# Minibinder substitutions against a Geobacteraceae nucleotidyltransferase

The target was a putative nucleotidyltransferase from Geobacteraceae.

Target sequence: MTETIRAFFAGDEAVTAVYLFGSQATGKATAKSDIDLAVLLREKPAYDYRLRAMSDLASLLKTEVDVLVLDQCGILMQRQVLKHGIVLYERDRRARLAFEIRSRKMYFDFLPAHHLFVSKREERLLQGDGNG

Starting minibinder: MSRPQRYFQEVYMEIGRAEAARGARGLSREGRRRLIAAAAVDAFVEAYEEGRRTKELLKFTLEILEEEGDRPSAAILRRVLEIIEEEEA

Structure prediction before any mutation:
């Protein structure tokens, strides 16, 4: 499964990196779980990129595949992918890390100032208890 | 608490003290920028401590921060890498 995904995206030079996220990344996958992929692209893709990628991968993998274009997602979705996702494929490590740095700064800039000052540690404590 | 975690606590405390000396209730723009930088670098170091990132990846992150001219973030990460390397010596 992961090798098929890597080979698919390695054939496209516009792809900077691919993350697996959702239930497959957290180990909570069921028999009906979709494969959730987030793709970081070097340039803005053609408008139908997602649909073509989803269709091609579903055919190759014989299962439903959801594909997000990561840099077109809102900051909360980027946060979820970067926090819980696994890097499956990486063509350009420098570009991927630069994106991750910018995305995390944008997320923390989104938070209210009070939450920034104290809640980074408090948030970890709450999440450490809550796998719910 | 690891030495990197203690260093971040010191960074957050210092930012808080500097803002309190201003006498205002909220963070100044500069205080907020420093806190954002610290929080972002803290997240990368946390991933390293949990084994999700290598020390090599932290060094690469530092190179990117320096190339982009992000001095506050680079200074923090550079100090953390010094701490990590001292512990390995």

All structures and binding effects described here were predicted by computation, not measured in a laboratory.

## Round 1: E67D

E67D shortened a glutamate in binder helix 3 that formed a salt bridge with target R94. Predicted binding was essentially unchanged, and the starting design remained the current lead. Aspartate kept the bridge, suggesting that either acid could reach the arginine.

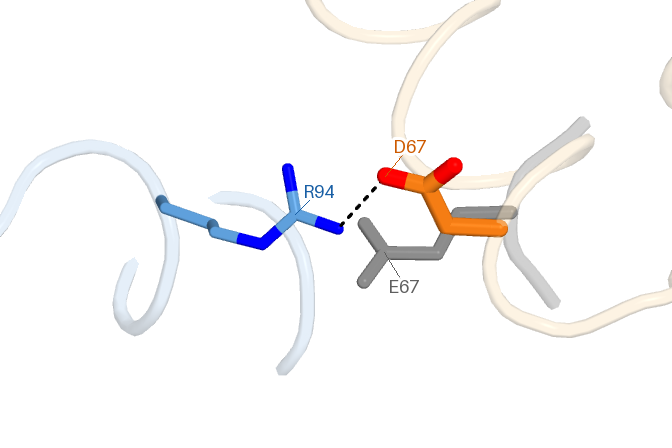
E67D beside target R94, with the old side chain in gray, the new one in orange and the target in blue. The close-ups each come from a single predicted structure, whose polar contacts are dashed; the text follows the consensus of the predictions, so the two can differ.

## Round 2: L27F

L27F enlarged a binder loop leucine that rested against target A113. Predicted binding improved greatly, making this the current lead. The ring reached target H114 and F117 as well as A113, and probably helped by covering more of this partly aromatic patch. Contacts also appeared between binder helix 1 and target R124.

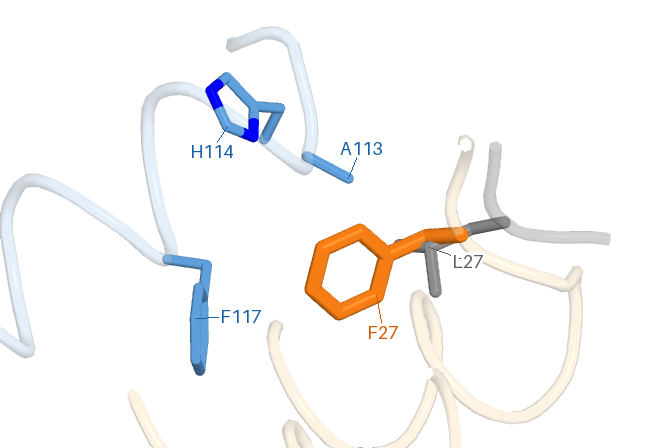
L27F with target A113, H114 and F117.

## Round 3: Q5E+L65A

Binder Q5, in helix 1, lay against target R124, while L65, in helix 3, touched target I101. Q5E+L65A was predicted to be very harmful and was dropped. The binder could no longer be placed reliably on the target. Trimming the leucine may have removed hydrophobic support, but neither substitution was tested alone.

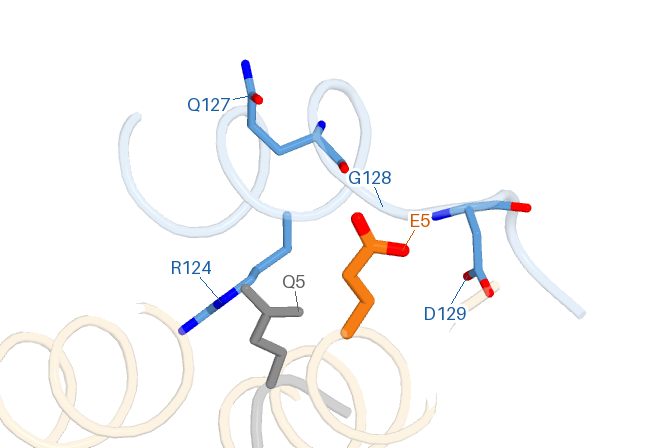
Q5E laid onto the earlier design's pose, with target R124, Q127, G128 and D129.

## Round 4: R32K

R32K replaced an arginine in binder helix 2 that paired with target D109, touched A113 and hydrogen-bonded to the backbone of D109 and L111. The substitution was predicted to be helpful and joined the current lead. Lysine preserved these interactions and added packing against target D109, a small difference that may not fully explain the gain.

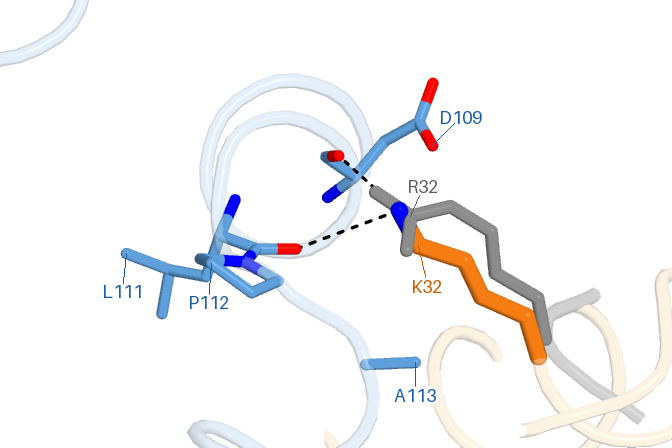
R32K with target D109, L111, P112 and A113.

## Round 5: F27H+A39Y

Binder F27 covered target A113, H114 and F117, and A39, in binder helix 2, met target F108, L116 and K120. F27H+A39Y sharply reduced predicted binding and was set aside. Histidine only grazed target A113 and F117, while tyrosine kept alanine's partners and hydrogen-bonded to the target L116 backbone. Lost loop packing, crowding by tyrosine or both could have been responsible.

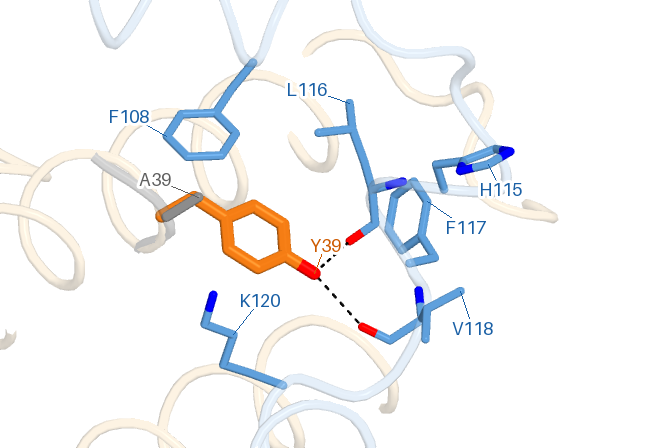
A39Y with target residues including F108, L116 and K120.

## Round 6: F8L+F60I

F8L+F60I removed two binder rings: F8, in helix 1, touched target R124, and F60, in helix 3, lay across target R93, R94 and L97. The pair was predicted to be harmless but was not carried forward. Leucine only brushed target R124, and isoleucine retained just target L97, so both rings appeared dispensable.

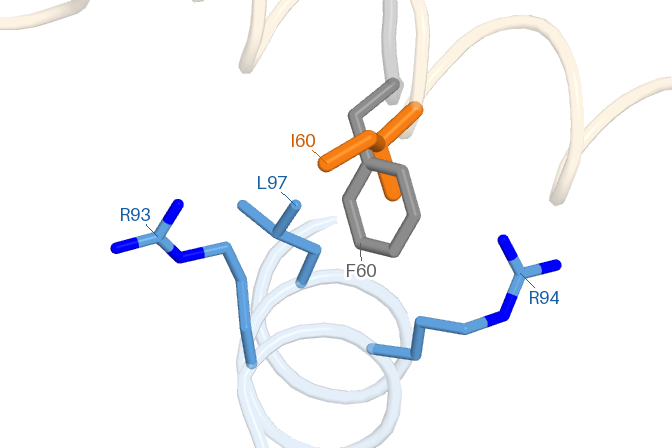
F60I with target R93, R94 and L97.

## Round 7: A43Y+F44Y

In binder helix 2, A43 contacted target R104, and F44 contacted target E100, I101 and R104. With A43Y+F44Y, predicted binding was reduced, so the current lead stood. Binder Y43 hydrogen-bonded to target R104, and Y44 to the backbone of target E100 and I101. These bonds may not have repaid the cost of accommodating extra bulk and taking hydroxyls out of water.

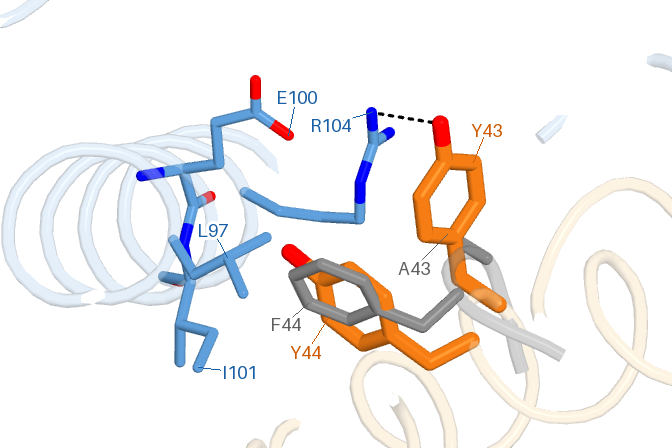
A43Y+F44Y with target L97, E100, I101 and R104.

## Round 8: I64F

I64F altered an isoleucine in binder helix 3 that sat among target R94, L97, A98 and I101. It was predicted to be harmful and was not kept. Phenylalanine lost contact with target L97, and binder T61 came away from target I101, suggesting that the larger ring fitted this surface poorly.

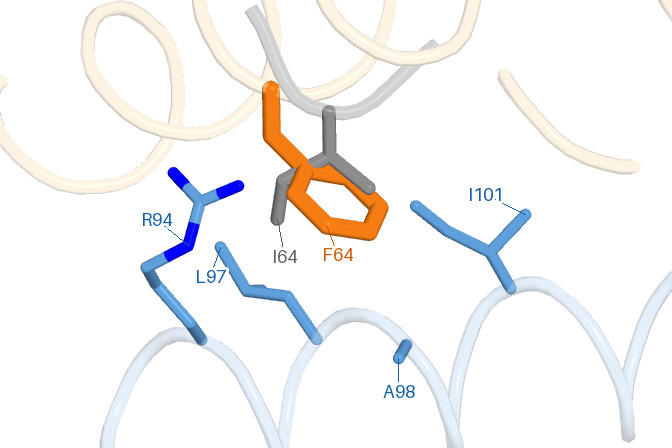
I64F with target R94, L97, A98 and I101.

## Round 9: Y12D

Y12D put an acid in binder helix 1, where tyrosine had leaned on target K120 and R124. Predicted binding was severely reduced, and tyrosine stayed. No dependable bound arrangement emerged. Although both target residues were basic, a short carboxylate apparently could not replace a ring lying along their long side chains.

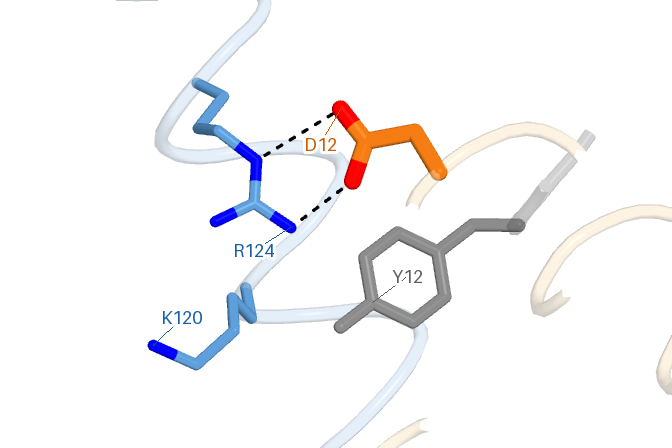
Y12D with target K120 and R124.

## Round 10: L35P+L65K

Binder L35, in helix 2, nestled against target A113, L116 and F117, while binder L65 met target I101. L35P+L65K was predicted to be highly harmful and was discarded. The binder's position became uncertain. Proline can disrupt a helix, and lysine is costly to bury, so either might have contributed.

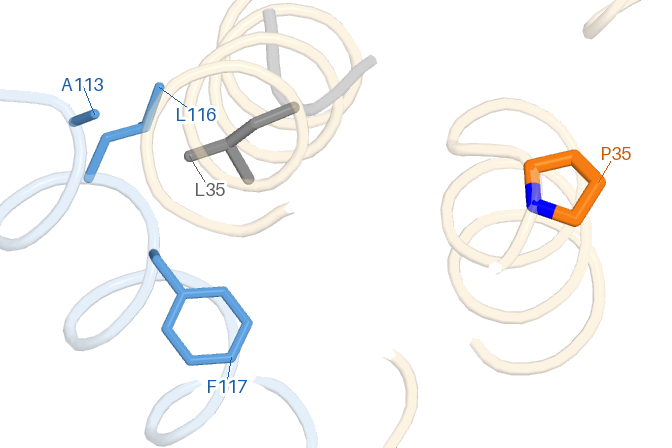
L35P laid onto the earlier design's pose, with target A113, L116 and F117.

## Round 11: I36S

I36S shrank a residue in binder helix 2 that packed against target K105, F108 and D109. Predicted binding was much reduced, leaving the current lead in place. Serine hydrogen-bonded to the target F108 backbone but no longer reached K105. The polar bond probably could not make up for isoleucine's hydrophobic bulk.

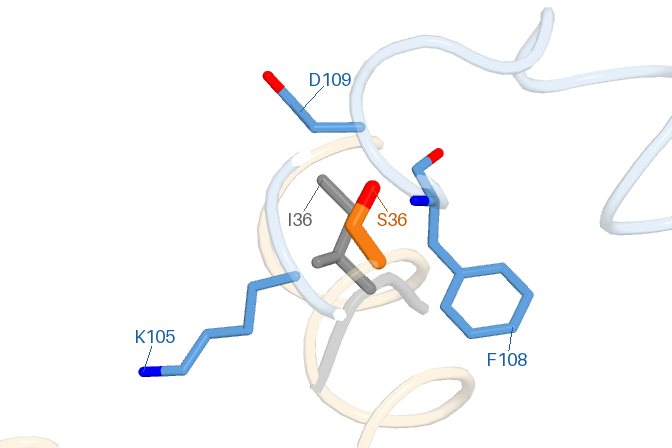
I36S with target K105, F108 and D109.

## Round 12: A43D+L57D

A43D+L57D introduced two acids, where binder A43 had touched target R104 and binder L57, in helix 3, had touched target R93 and L97. Predicted binding improved, and this variant became the current lead. Binder D43 formed salt bridges with target R79 and R104, as did binder D57 with target R93 and R96, despite the nearby target E90. Matching these arginine clusters likely helped, though each substitution's share was unresolved.

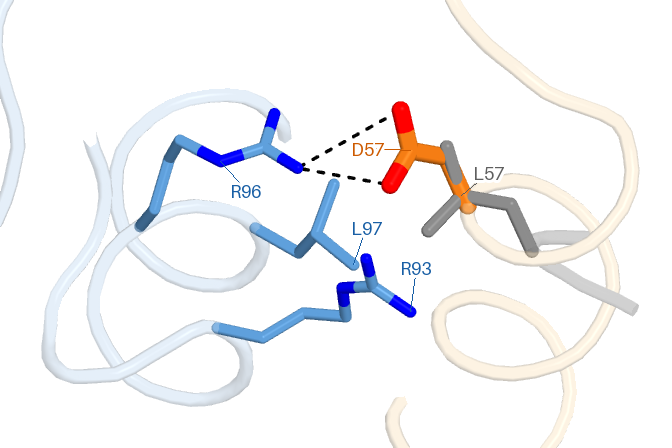
L57D with target R93, R96 and L97.

## Round 13: R52L

R52L replaced a binder loop arginine that hydrogen-bonded to the target K83 backbone and lay against target H84 and I86. It was predicted to be very harmful, so arginine was retained. Leucine kept only the H84 contact, the binder shifted, and binder F27 lost target A113 and H114. The arginine may have helped set the binder's orientation.

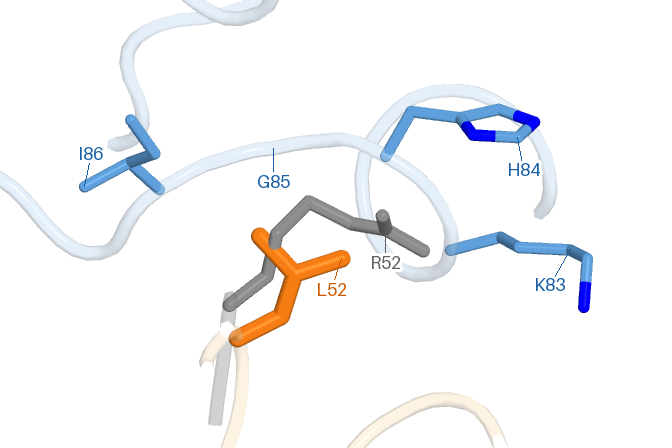
R52L with target K83, H84, G85 and I86.

## Round 14: F27L+F44Y

Binder F27 spanned target A113, H114 and F117, and binder F44 now touched target L97 and R104. F27L+F44Y reduced predicted binding and was not adopted. In a shifted pose, leucine made no lasting target contact, tyrosine hydrogen-bonded to target R104, and binder K32 lost its bridge to target D109. Undoing round 2 plausibly contributed, although tyrosine could have too.

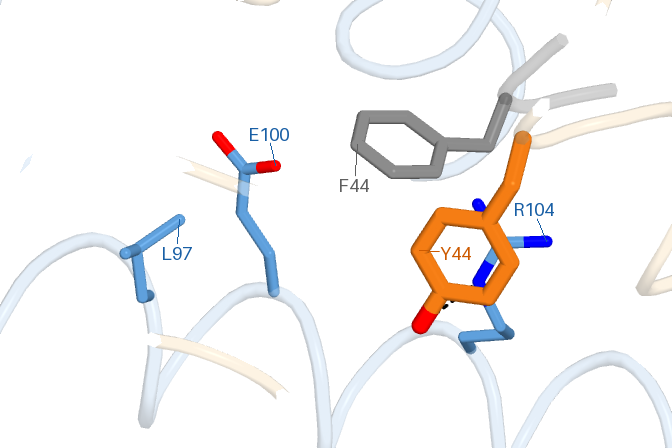
F44Y with target L97, E100 and R104.

## Round 15: R53V

R53V removed a binder loop arginine that paired with target E100, touched V87 and hydrogen-bonded to the G85 backbone, while sitting near the like charges of target R96 and R104. Predicted binding was greatly reduced, and the current lead held. No reliable complex was obtained, suggesting that arginine's interactions outweighed any repulsion.

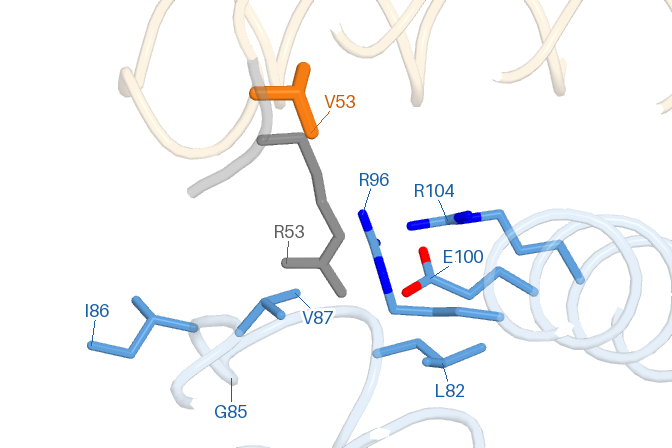
R53V laid onto the earlier design's pose, with target residues including G85, V87 and E100.

## Round 16: D43S+F60I

Binder D43 bridged target R79 and R104 and touched F108, while binder F60 covered target R93, R94 and L97. D43S+F60I left predicted binding about the same and was not carried forward. Serine hydrogen-bonded to target R79 and R104, perhaps standing in for the salt bridges, and isoleucine kept the ring's partners.

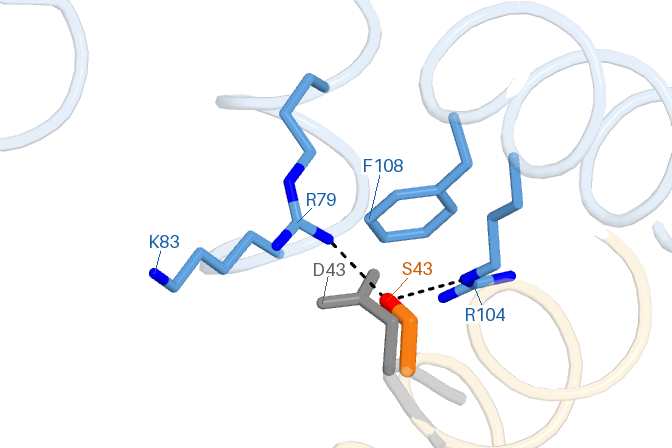
D43S with target R79, K83, R104 and F108.

## Round 17: R53I

R53I exchanged the binder arginine that engaged target G85, V87 and E100 for isoleucine. The substitution was predicted to be strongly harmful and was dropped. As with valine, the binder had no well-defined placement, probably because a branched hydrocarbon offered neither arginine's reach nor its polar bonds.

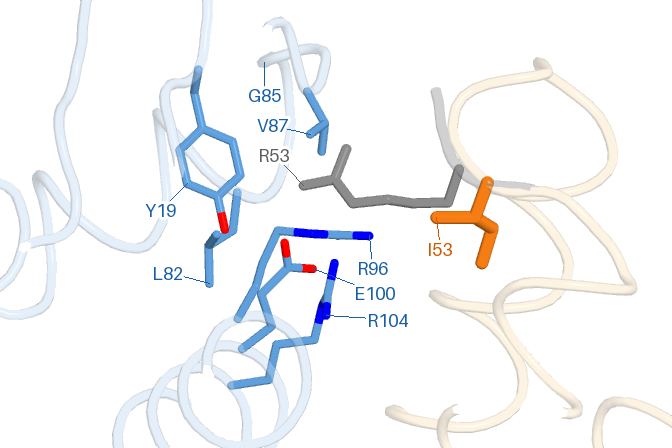
R53I laid onto the earlier design's pose, with target residues including G85, V87 and E100.

## Round 18: D43L

D43L placed leucine where the binder's aspartate had paired with target R79 and R104. Predicted binding was reduced, so aspartate stayed. Leucine touched target K83, R104 and F108 but, unlike aspartate or serine, gave the arginines no polar partner, which likely explained the loss.

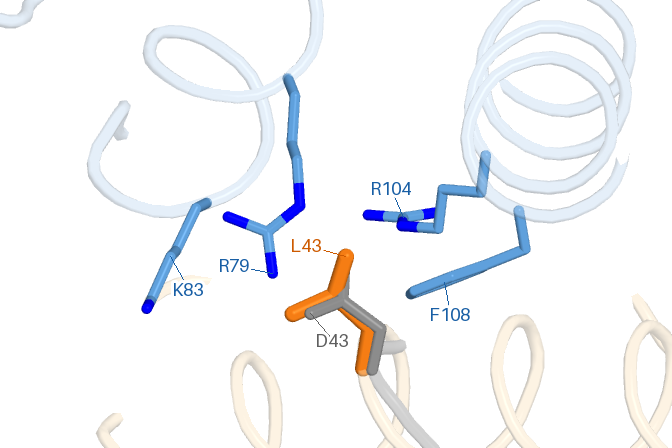
D43L with target R79, K83, R104 and F108.

## Overall best design

The best design came from round 12 and carried L27F+R32K+A43D+L57D. Its predicted binding was greatly improved over the start, and its interface was modelled with confidence.

Final sequence: MSRPQRYFQEVYMEIGRAEAARGARGFSREGKRRLIAAAAVDDFVEAYEEGRRTKEDLKFTLEILEEEGDRPSAAILRRVLEIIEEEEA

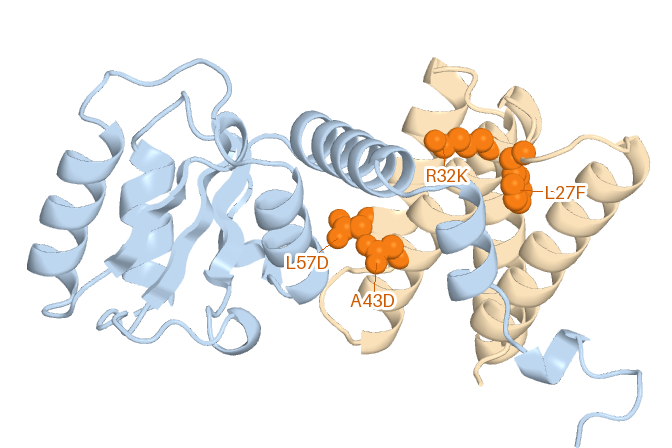
The final complex, with the target in pale blue, the binder in pale orange and the side chains of L27F+R32K+A43D+L57D as orange spheres.

## What this target wants from a binder

The predictions favored hydrophobic packing along the target's helices: binder F27 on target A113, H114 and F117, binder I36 beside target F108, and binder I64 on target L97 and I101. They also favored tyrosine at binder position 12, against target K120. Binder L35, F44 and L65 contributed packing, but were changed only alongside other residues.

Among polar positions, the predictions favored binder K32 opposite target D109, and binder R52 and R53 bonded to the target backbone at K83 and G85, with R53 also pairing with target E100. Aspartates at binder positions 43 and 57 together suited the target's arginine clusters. Serine at 43 with isoleucine at 60 was tolerated, as was either acid at 67.

The binder substitutions to avoid, on these predictions, were aliphatic residues at 52 or 53, leucine at 43, aspartate at 12, serine at 36 and phenylalanine at 64. New hydrogen bonds did not rescue variants that lost key packing or added bulky tyrosines to helix 2.